Researcher: The binder covers a surface of strands and flanking loops on a DUF551 domain-containing protein from Enterobacterales, where aromatic and aliphatic side chains mix with acidic ones.

The target sequence is: MSEWIKCSERMPELKQEVLCVNEWGDYEAALYDVGYIPGPPFFATSAGEFHPTHWMPLPEPPEENQG

The starting antibody Fv is: VH: QVQLVESGGGSVQPGRSLRLSCEASGFTFRTSMMHWVRQPPGKGLEWVSSILPVGGNTAYADSVKGRFTISRDNARNSLYLQMNSLRLEDTAFYYCAKKLYVSSSSGERKDYWGQGTLVTVSS VL: QSVLTQPPSASGTPGQRVTISCSGSSSNIGSLIWYWYQQLPGTAPKLLIYRNSERASGVPDRFSGSRSGTSASLAISGLRSEDEADYYCAARDGPLSLDWVFGTGTKVTVL

Modelled complex:
């Protein structure tokens, strides 16, 4: 079982894949990284920037058979 | 097109076991929180179990704790419910379910449910 | 939190407003996140309301949700015959909770 990490206590490392949750219980997979334009790191999702309260590390995705 | 297809239901005697499966497609399964919800025929909905994509984080309704085990295989896009020590009151349609959350400005906010699979526990 | 209580039935004539209550017996009042589901006969449930009061995609604005204390309410204004269905509240005890609770359900009849 993995523990939630508060964003207020510790942020992920750059380029780390994470599972995030916000104050409404919305769960998103995100990459913690900087954008193309200079600025602070953020949680990037397929739908744009996400603003979580907590995160946990995602394991790497399983390798798929590409036959 | 998001699809969830349950299977593995059937008729069994009390004390026996069944394993339900849910095949998922049309979304990124490995990062989604998944649920089992049941409904006895003609009765209301009852949450059974939930699972996060990571770390084996799971939760169970008190009525099934110790008897049911939720699990997932992210490589196969599959969700499972192992049901042991089945009781008469476990008779129900079993649904697998997923919520889809995207930003409110750019996407749909809705959930997805399978059609359910019937489990009948009878003497 | 093991049970959310709803009235077993509610009814109205076309065009009327029907309100369904949902309450818990004890609770963490400020941490509940409320949802409402519609279930048409012979179908899987469909999400109507999430985050206490937000409508899911494709849900008409005549459906509205609200929260007060340990309870929640679904209102259906401009009642239509296709609204005849079972309605369930559901709740989570805060955003980190994996536990869900469904309400007992309300059958809405359109007279």
């Amino acid at each position: 079982m993995s523990e939630w990490i508060k964003c207020s206590e510790r942020m992920p490392e750059l380029k780390q894949e994470v599972l995030c949750v916000n104050e409404w219980g919305d769960y998103e997979a995100a990459l913690y990284d900087v954008g193309y334009i200079p600025g602070p790191p953020f949680f990037a999702t397929s739908a744009g920037e996400f603003h979580p309260t907590h995160w946990m590390p995602l394991p790497e995705p399983p390798e798929e058979n590409q036959g | 097109q998001v699809q969830l297809v349950e299977s593995g239901g059937g008729s069994v005697q009390p004390g026996r076991s069944l394993r339900l499966s849910c095949e998922a497609s049309g979304f990124t399964f490995r990062t989604s929180m998944m649920h089992w919800v049941r409904q006895p025929p003609g009765k209301g909905l009852e949450w059974v179990s939930s699972i996060l994509p990571v770390g084996g984080n799971t939760a169970y309704a008190d009525s099934v704790k110790g008897r049911f085990t939720i699990s997932r295989d992210n490589a196969r896009n599959s969700l499972y419910l192992q049901m042991n020590s089945l009781r008469l009151e476990d008779t129900a349609f079993y649904y697998c379910a997923k919520k889809l959350y995207v930003s409110s400005s750019s996407g749909e906010r809705k959930d997805y449910w399978g059609q359910g699979t019937l489990v009948t526990v009878s003497s | 939190q093991s049970v959310l209580t709803q009235p077993p039935s509610a009814s109205g004539t076309p065009g009327q407003r029907v309100t369904i209550s949902c309450s818990g017996s004890s609770s963490n009042i400020g941490s509940l996140i409320w949802y409402w589901y519609q279930q048409l006969p012979g179908t899987a449930p469909k999400l109507l309301i999430y985050r206490n009061s937000e409508r899911a995609s494709g849900v008409p604005d005549r459906f509205s949700g609200s929260r007060s204390g340990t309870s929640a309410s679904l209102a259906i204004s401009g009642l239509r015959s296709e609204d005849e269905a079972d309605y369930y509240c559901a709740a989570r005890d805060g955003p980190l909770s994996l536990d869900w609770v469904f309400g007992t359900g309300t059958k809405v009849t359109v007279l």

Numbering is sequential along each chain. HC and LC mark the antibody's heavy and light chains, and unprefixed residues are the target's. How do the chains meet this surface?

Modeller: HC lies over Leu19, Tyr27, Met56 and both ends of the target. LC covers Trp4, Val21, His54 and the stretch from Glu23 to Tyr27. All structures and binding effects here are computed predictions and may be mistaken.

Researcher: The template is the best design so far, initially the starting one. What happens with HC Gly55→Asn and LC Pro95→Leu?

Modeller: The pair is predicted to be strongly deleterious. LC Pro95 in CDR-L3 rests against Glu23, while HC Gly55 in CDR-H2 makes no lasting contact. The variant cannot be placed reliably. Glycine and proline both shape loops, so either replacement might distort one.

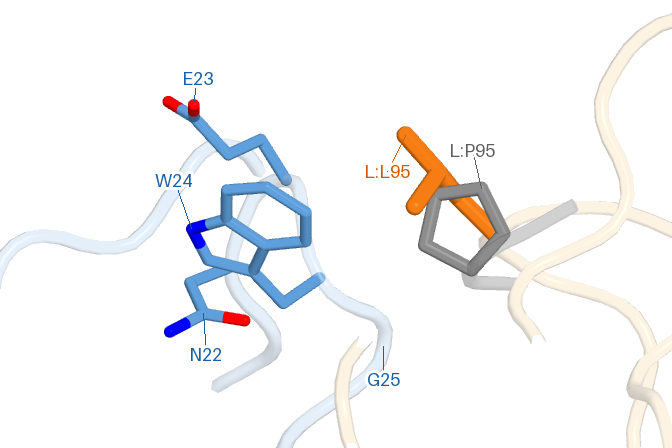
LC Pro95→Leu near Glu23 and Trp24, with the old side chain gray, the new one orange and target residues blue. The close-ups each come from a single predicted structure, whose polar contacts are dashed; the discussion ignores those that don't recur across predictions.

Researcher: And HC Leu52→Tyr, HC Asn57→Gln and LC Pro95→Asp?

Modeller: These are predicted to be deleterious, with an uncertain binding position. In CDR-H2, HC Leu52 meets Tyr27 and HC Asn57 hydrogen-bonds to the Ser2 backbone. Larger replacements may fit poorly, and LC Asp95 could bring negative charge close to Glu23.

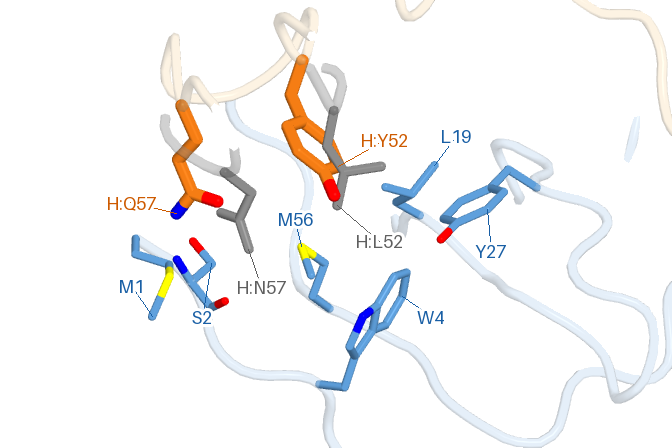
HC Leu52→Tyr and HC Asn57→Gln, laid onto the earlier design's pose, near Ser2, Leu19, Tyr27 and Met56.

Researcher: What about HC Tyr101→Pro with LC Leu96→Ser?

Modeller: Together they are predicted to be deleterious. HC Tyr101 in CDR-H3 lies against Asp26, and LC Leu96 nestles among Trp4, Val21 and His54. No dependable arrangement emerges for the variant, but serine would offer that patch much less nonpolar surface.

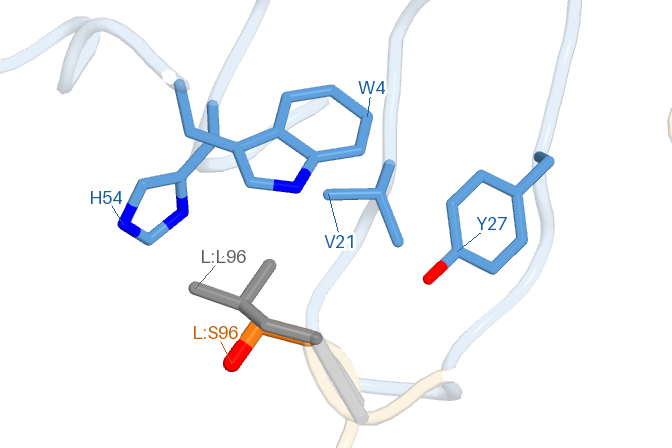
LC Leu96→Ser beside Trp4, Val21 and His54.

Researcher: How do HC Arg30→Tyr and LC Ile29→Thr fare?

Modeller: This variant is predicted to be beneficial and becomes the template. In CDR-H1, HC Arg30 meets Pro61, whereas the tyrosine spans Pro61 and Pro62. Aromatic rings stack well against proline, a plausible explanation. HC Leu52 also gains Met56, and HC Pro53 gains Leu58. LC position 29 has no persistent contact either way, though an indirect contribution remains possible.

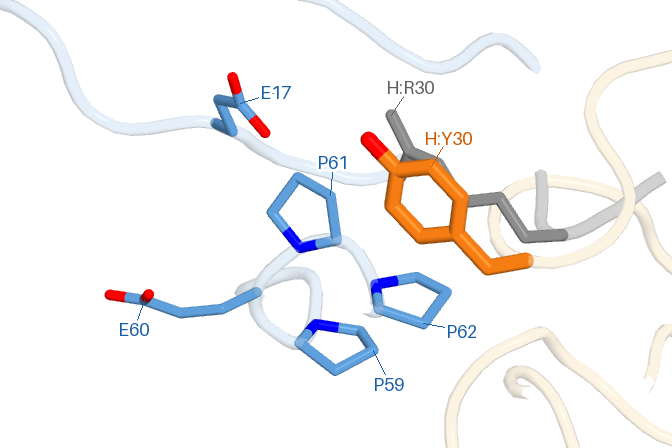
HC Arg30→Tyr beside Pro61 and Pro62.

Researcher: What comes of HC Tyr30→Phe, HC Met33→Leu and LC Leu96→Arg?

Modeller: The combination is predicted to be deleterious. HC Phe30 keeps both prolines, HC Leu33 keeps Tyr27, and LC Arg96 keeps its neighbours while adding a hydrogen bond to His54. CDR-H2 gains contacts with Ser2, Met56 and Pro59, but loses those of HC Leu52 with Leu19 and HC Pro53 with Leu58. Those losses, or a partly buried arginine charge, might outweigh the gains.

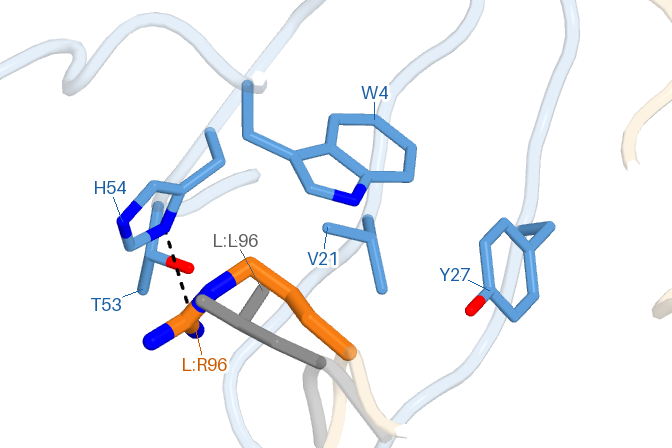
LC Leu96→Arg among Trp4, Val21 and His54.

Researcher: Take HC Thr31→Val, HC Gly56→Glu and HC Ser104→Thr.

Modeller: That set is predicted to be neutral, so the template stays. HC Val31 meets Ala29 and Leu58 just as the similarly shaped threonine does. HC position 56 only grazes the N-terminus before and after, and HC position 104 swaps a faint touch on Glu28 for one on Ala47.

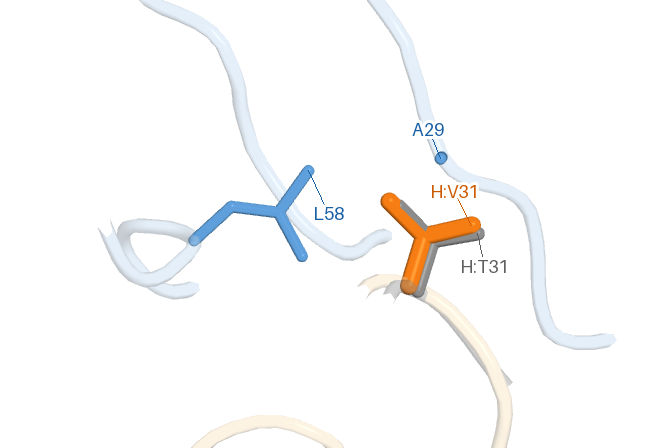
HC Thr31→Val next to Ala29 and Leu58.

Researcher: What of HC Tyr101→Asp, LC Tyr35→Asp and LC Arg51→Gln?

Modeller: They are predicted to be highly deleterious, leaving no trustworthy model of the complex. In the template, LC Arg51 in CDR-L2 leans on Trp24 and forms a salt bridge with Asp26. LC Tyr35 brushes Trp24, and HC Tyr101 meets Asp26 and Tyr27. Removing a positive charge and adding two negative ones near Asp26 probably invites repulsion.

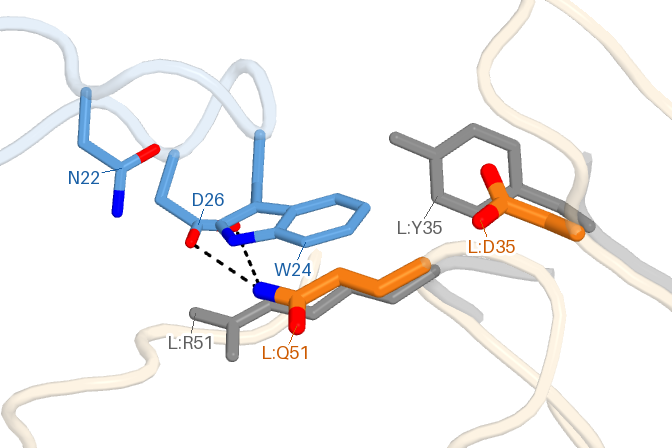
LC Arg51→Gln and LC Tyr35→Asp near Trp24 and Asp26.

Researcher: And LC Arg51→Phe with LC Asn52→Trp?

Modeller: This pair is predicted to be severely deleterious, and its placement is unresolved. Phenylalanine, like glutamine, cannot supply the salt bridge to Asp26. LC Asn52 only skims Trp24, and a bulky tryptophan there may add crowding.

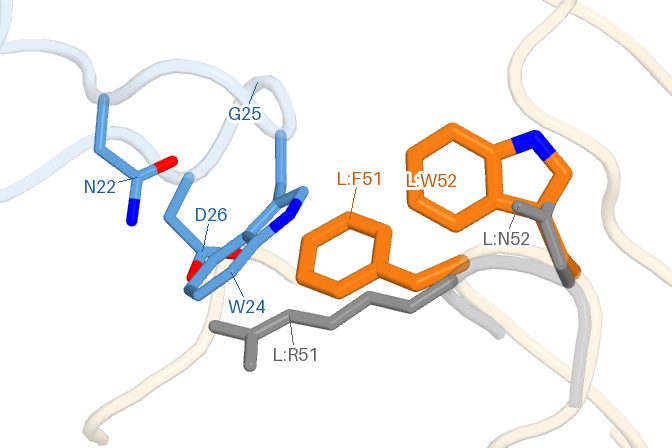
LC Arg51→Phe and LC Asn52→Trp near Trp24 and Asp26.

Researcher: How about HC Met33→Tyr, HC Asn57→Asp and LC Leu96→Thr?

Modeller: The effect is predicted to be strongly deleterious. With no reliable geometry, I can only suggest causes. Tyrosine may crowd Tyr27 where flexible HC Met33 fits. Aspartate lacks the hydrogen-bond donor of HC Asn57, which sits by Met1 and Ser2, and threonine may underfill the patch around Trp4.

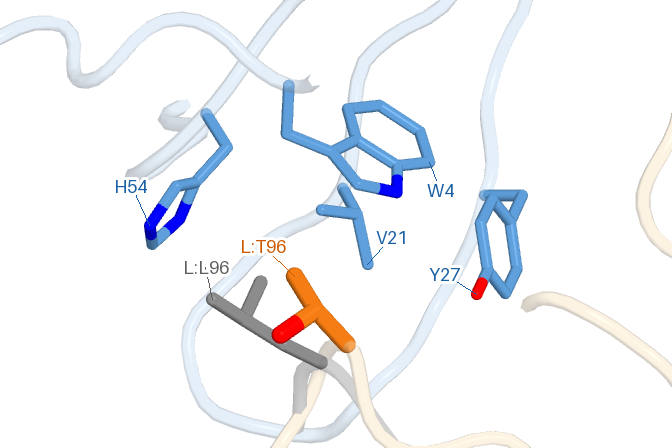
LC Leu96→Thr near Trp4, Val21 and His54.

Researcher: What do HC Tyr30→Arg and LC Leu96→Asp do?

Modeller: Their joint effect is predicted to be very deleterious, and the binding mode becomes unclear. The first restores the starting residue, giving up the ring against Pro61 and Pro62. The second puts a carboxylate where leucine meets Trp4 and Val21, and shedding water from that charge is probably costly.

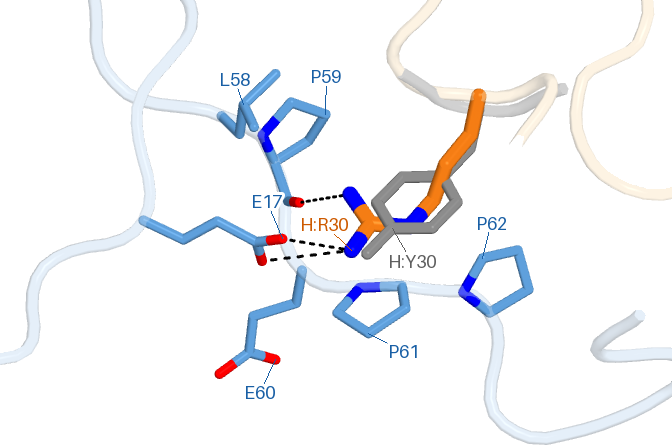
HC Tyr30→Arg near Pro61 and Pro62.

Researcher: Consider HC Pro53→Asn, HC Gly56→Gln and HC Tyr101→Trp.

Modeller: This variant is predicted to be markedly deleterious. HC Pro53 sits against Leu19 and Leu58, but asparagine hardly reaches Leu19. HC Trp101 loses the tyrosine's hold on Asp26 and Tyr27, and HC Leu52 loses Met56. New contacts from HC Gln56 to Ser2 and HC Tyr30 to Leu58 apparently cannot compensate.

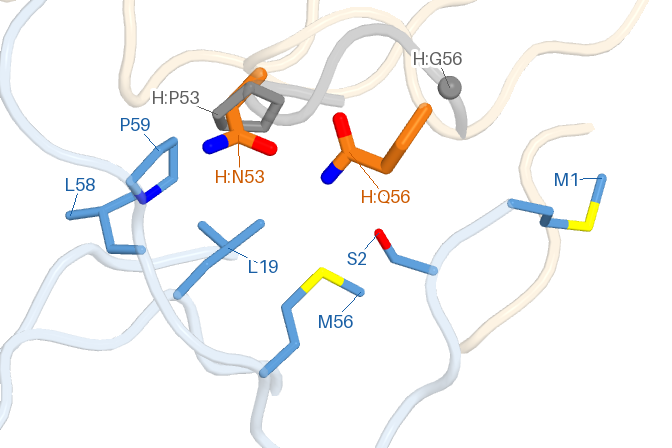
HC Pro53→Asn and HC Gly56→Gln near Ser2, Leu19 and Leu58.

Researcher: And HC Tyr30→Ser, HC Tyr101→Gly and LC Leu96→Pro?

Modeller: These are predicted to be heavily deleterious, with no convincing placement. Shrinking all three side chains likely removes packing at the prolines, at Tyr27 and at Trp4 simultaneously. Glycine and proline may also reshape the CDR3 loops.

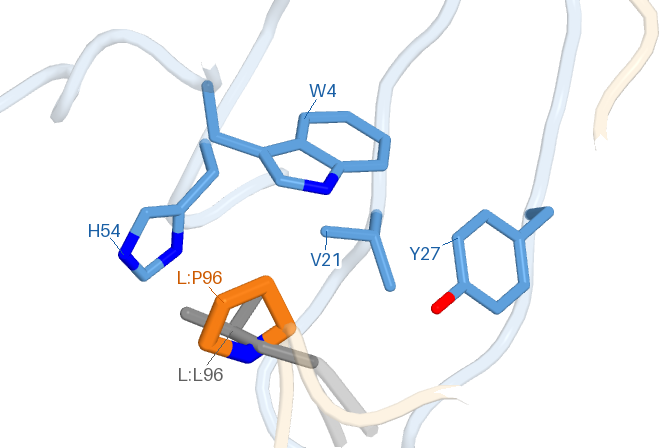
LC Leu96→Pro beside Trp4, Val21 and His54.

Researcher: What follows from HC Pro53→Leu, HC Ser104→Pro and HC Ser105→Asp?

Modeller: The result is predicted to be deleterious. HC Leu53 meets Met56 instead of Leu19 and Leu58, while HC Leu52 trades Met56 for Trp4. Since asparagine loses this packing too, proline's shape may matter beyond its nonpolar character. In CDR-H3, HC Pro104 grazes Ser46 instead of Glu28, and HC Asp105 loses a marginal contact with Ala47.

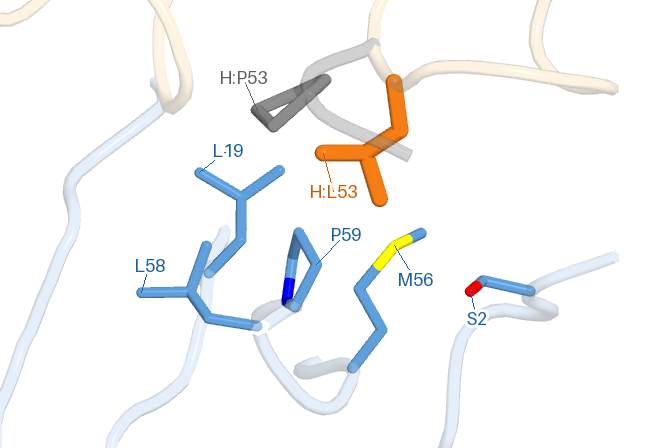
HC Pro53→Leu near Leu19, Met56 and Leu58.

Researcher: How do HC Tyr101→Met, LC Asn52→Glu and LC Leu96→Val compare?

Modeller: Against the template, they are predicted to be deleterious. The shorter LC Val96 retains Trp4 and His54 but misses Val21. LC Glu52 no longer brushes Trp24, and HC Met101 moves from Asp26 and Tyr27 to Glu28. HC Val102 picks up Asp26, HC Ser103 hydrogen-bonds to Glu28 and HC Leu52 reaches Trp4, seemingly without making up the difference.

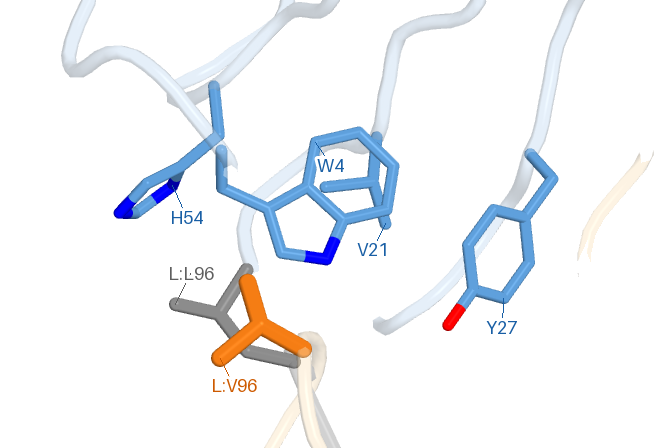
LC Leu96→Val near Trp4, Val21 and His54.

Researcher: What about HC Leu52→Ala, HC Ser104→Asn and LC Asn52→Phe?

Modeller: The trio is predicted to be sharply deleterious. HC Leu52 bridges Leu19, Tyr27 and Met56, and alanine holds none of them. HC Pro53 also loses Leu58, and HC Asn57 loses its bond to Ser2, suggesting that the leucine helps seat CDR-H2. HC Asn104 stays peripheral. LC Phe52 does settle against Trp24, and HC Tyr30 and HC Val54 gain Leu58 and Pro59 respectively, evidently to insufficient effect.

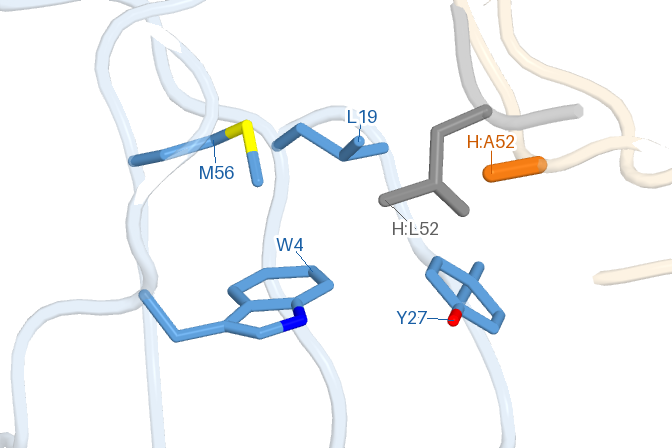
HC Leu52→Ala near Leu19, Tyr27 and Met56.

Researcher: And HC Thr31→Val, HC Gly56→Glu and HC Lys99→Leu?

Modeller: This combination is predicted to be beneficial and becomes the template. HC Val31 keeps Ala29 and Leu58, and HC Glu56 rests on Met1, which glycine only skims. HC Val54 gains Ser2, and HC Arg109 forms a salt bridge with Asp26, as it does in the starting design. The first two mutations are predicted to be neutral alongside HC Ser104→Thr, which points toward HC Lys99→Leu without isolating it. Neither lysine nor leucine there holds onto the target, so any effect is presumably indirect, perhaps through the shape of CDR-H3.

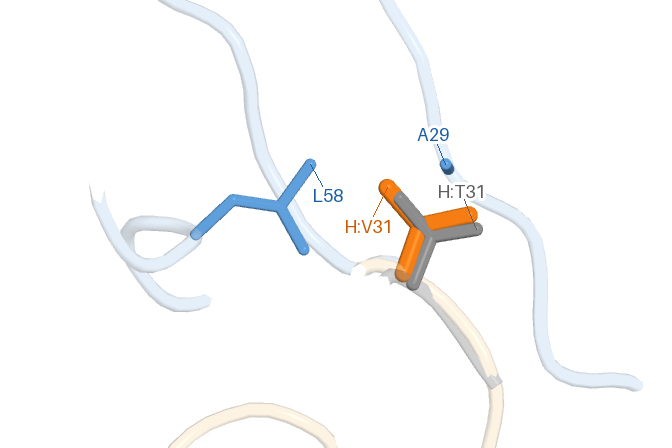
HC Thr31→Val beside Ala29 and Leu58.

Researcher: Which design is best overall?

Modeller: The current template, carrying HC Arg30→Tyr, HC Thr31→Val, HC Gly56→Glu, HC Lys99→Leu and LC Ile29→Thr. It is predicted to be far better than the start, with moderate confidence in its interface.

Its sequence is: VH: QVQLVESGGGSVQPGRSLRLSCEASGFTFYVSMMHWVRQPPGKGLEWVSSILPVGENTAYADSVKGRFTISRDNARNSLYLQMNSLRLEDTAFYYCAKLLYVSSSSGERKDYWGQGTLVTVSS VL: QSVLTQPPSASGTPGQRVTISCSGSSSNTGSLIWYWYQQLPGTAPKLLIYRNSERASGVPDRFSGSRSGTSASLAISGLRSEDEADYYCAARDGPLSLDWVFGTGTKVTVL

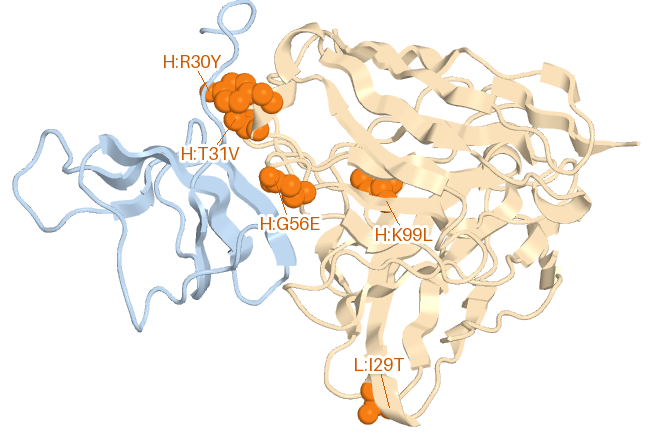
The whole final complex, with the target pale blue, the binder pale orange and side chains that differ from the start as orange spheres.

Researcher: So what does this target want from a binder?

Modeller: The mutations come in groups, so individual preferences are inferences. The predictions favor close-fitting nonpolar side chains: HC Leu52 and HC Pro53 over Leu19, Met56 and Leu58, HC Met33 against Tyr27, and LC Leu96 among Trp4, Val21 and His54. They also favor an aromatic ring at HC position 30, against Pro61 and Pro62.

The favored polar contacts are salt bridges from LC Arg51 and HC Arg109 to Asp26, and hydrogen bonds from HC Asn57 to the Ser2 backbone and from LC Arg92 to Gly25 and Tyr27. LC Pro95 by Glu23 is best retained. So is HC Tyr101, since every variant replacing it fares worse, although it is not among the final design's main contacts.

The predictions argue against adding negative charge near Asp26, shrinking or charging the two anchoring leucines, and replacing the prolines in CDR-H2 and CDR-L3.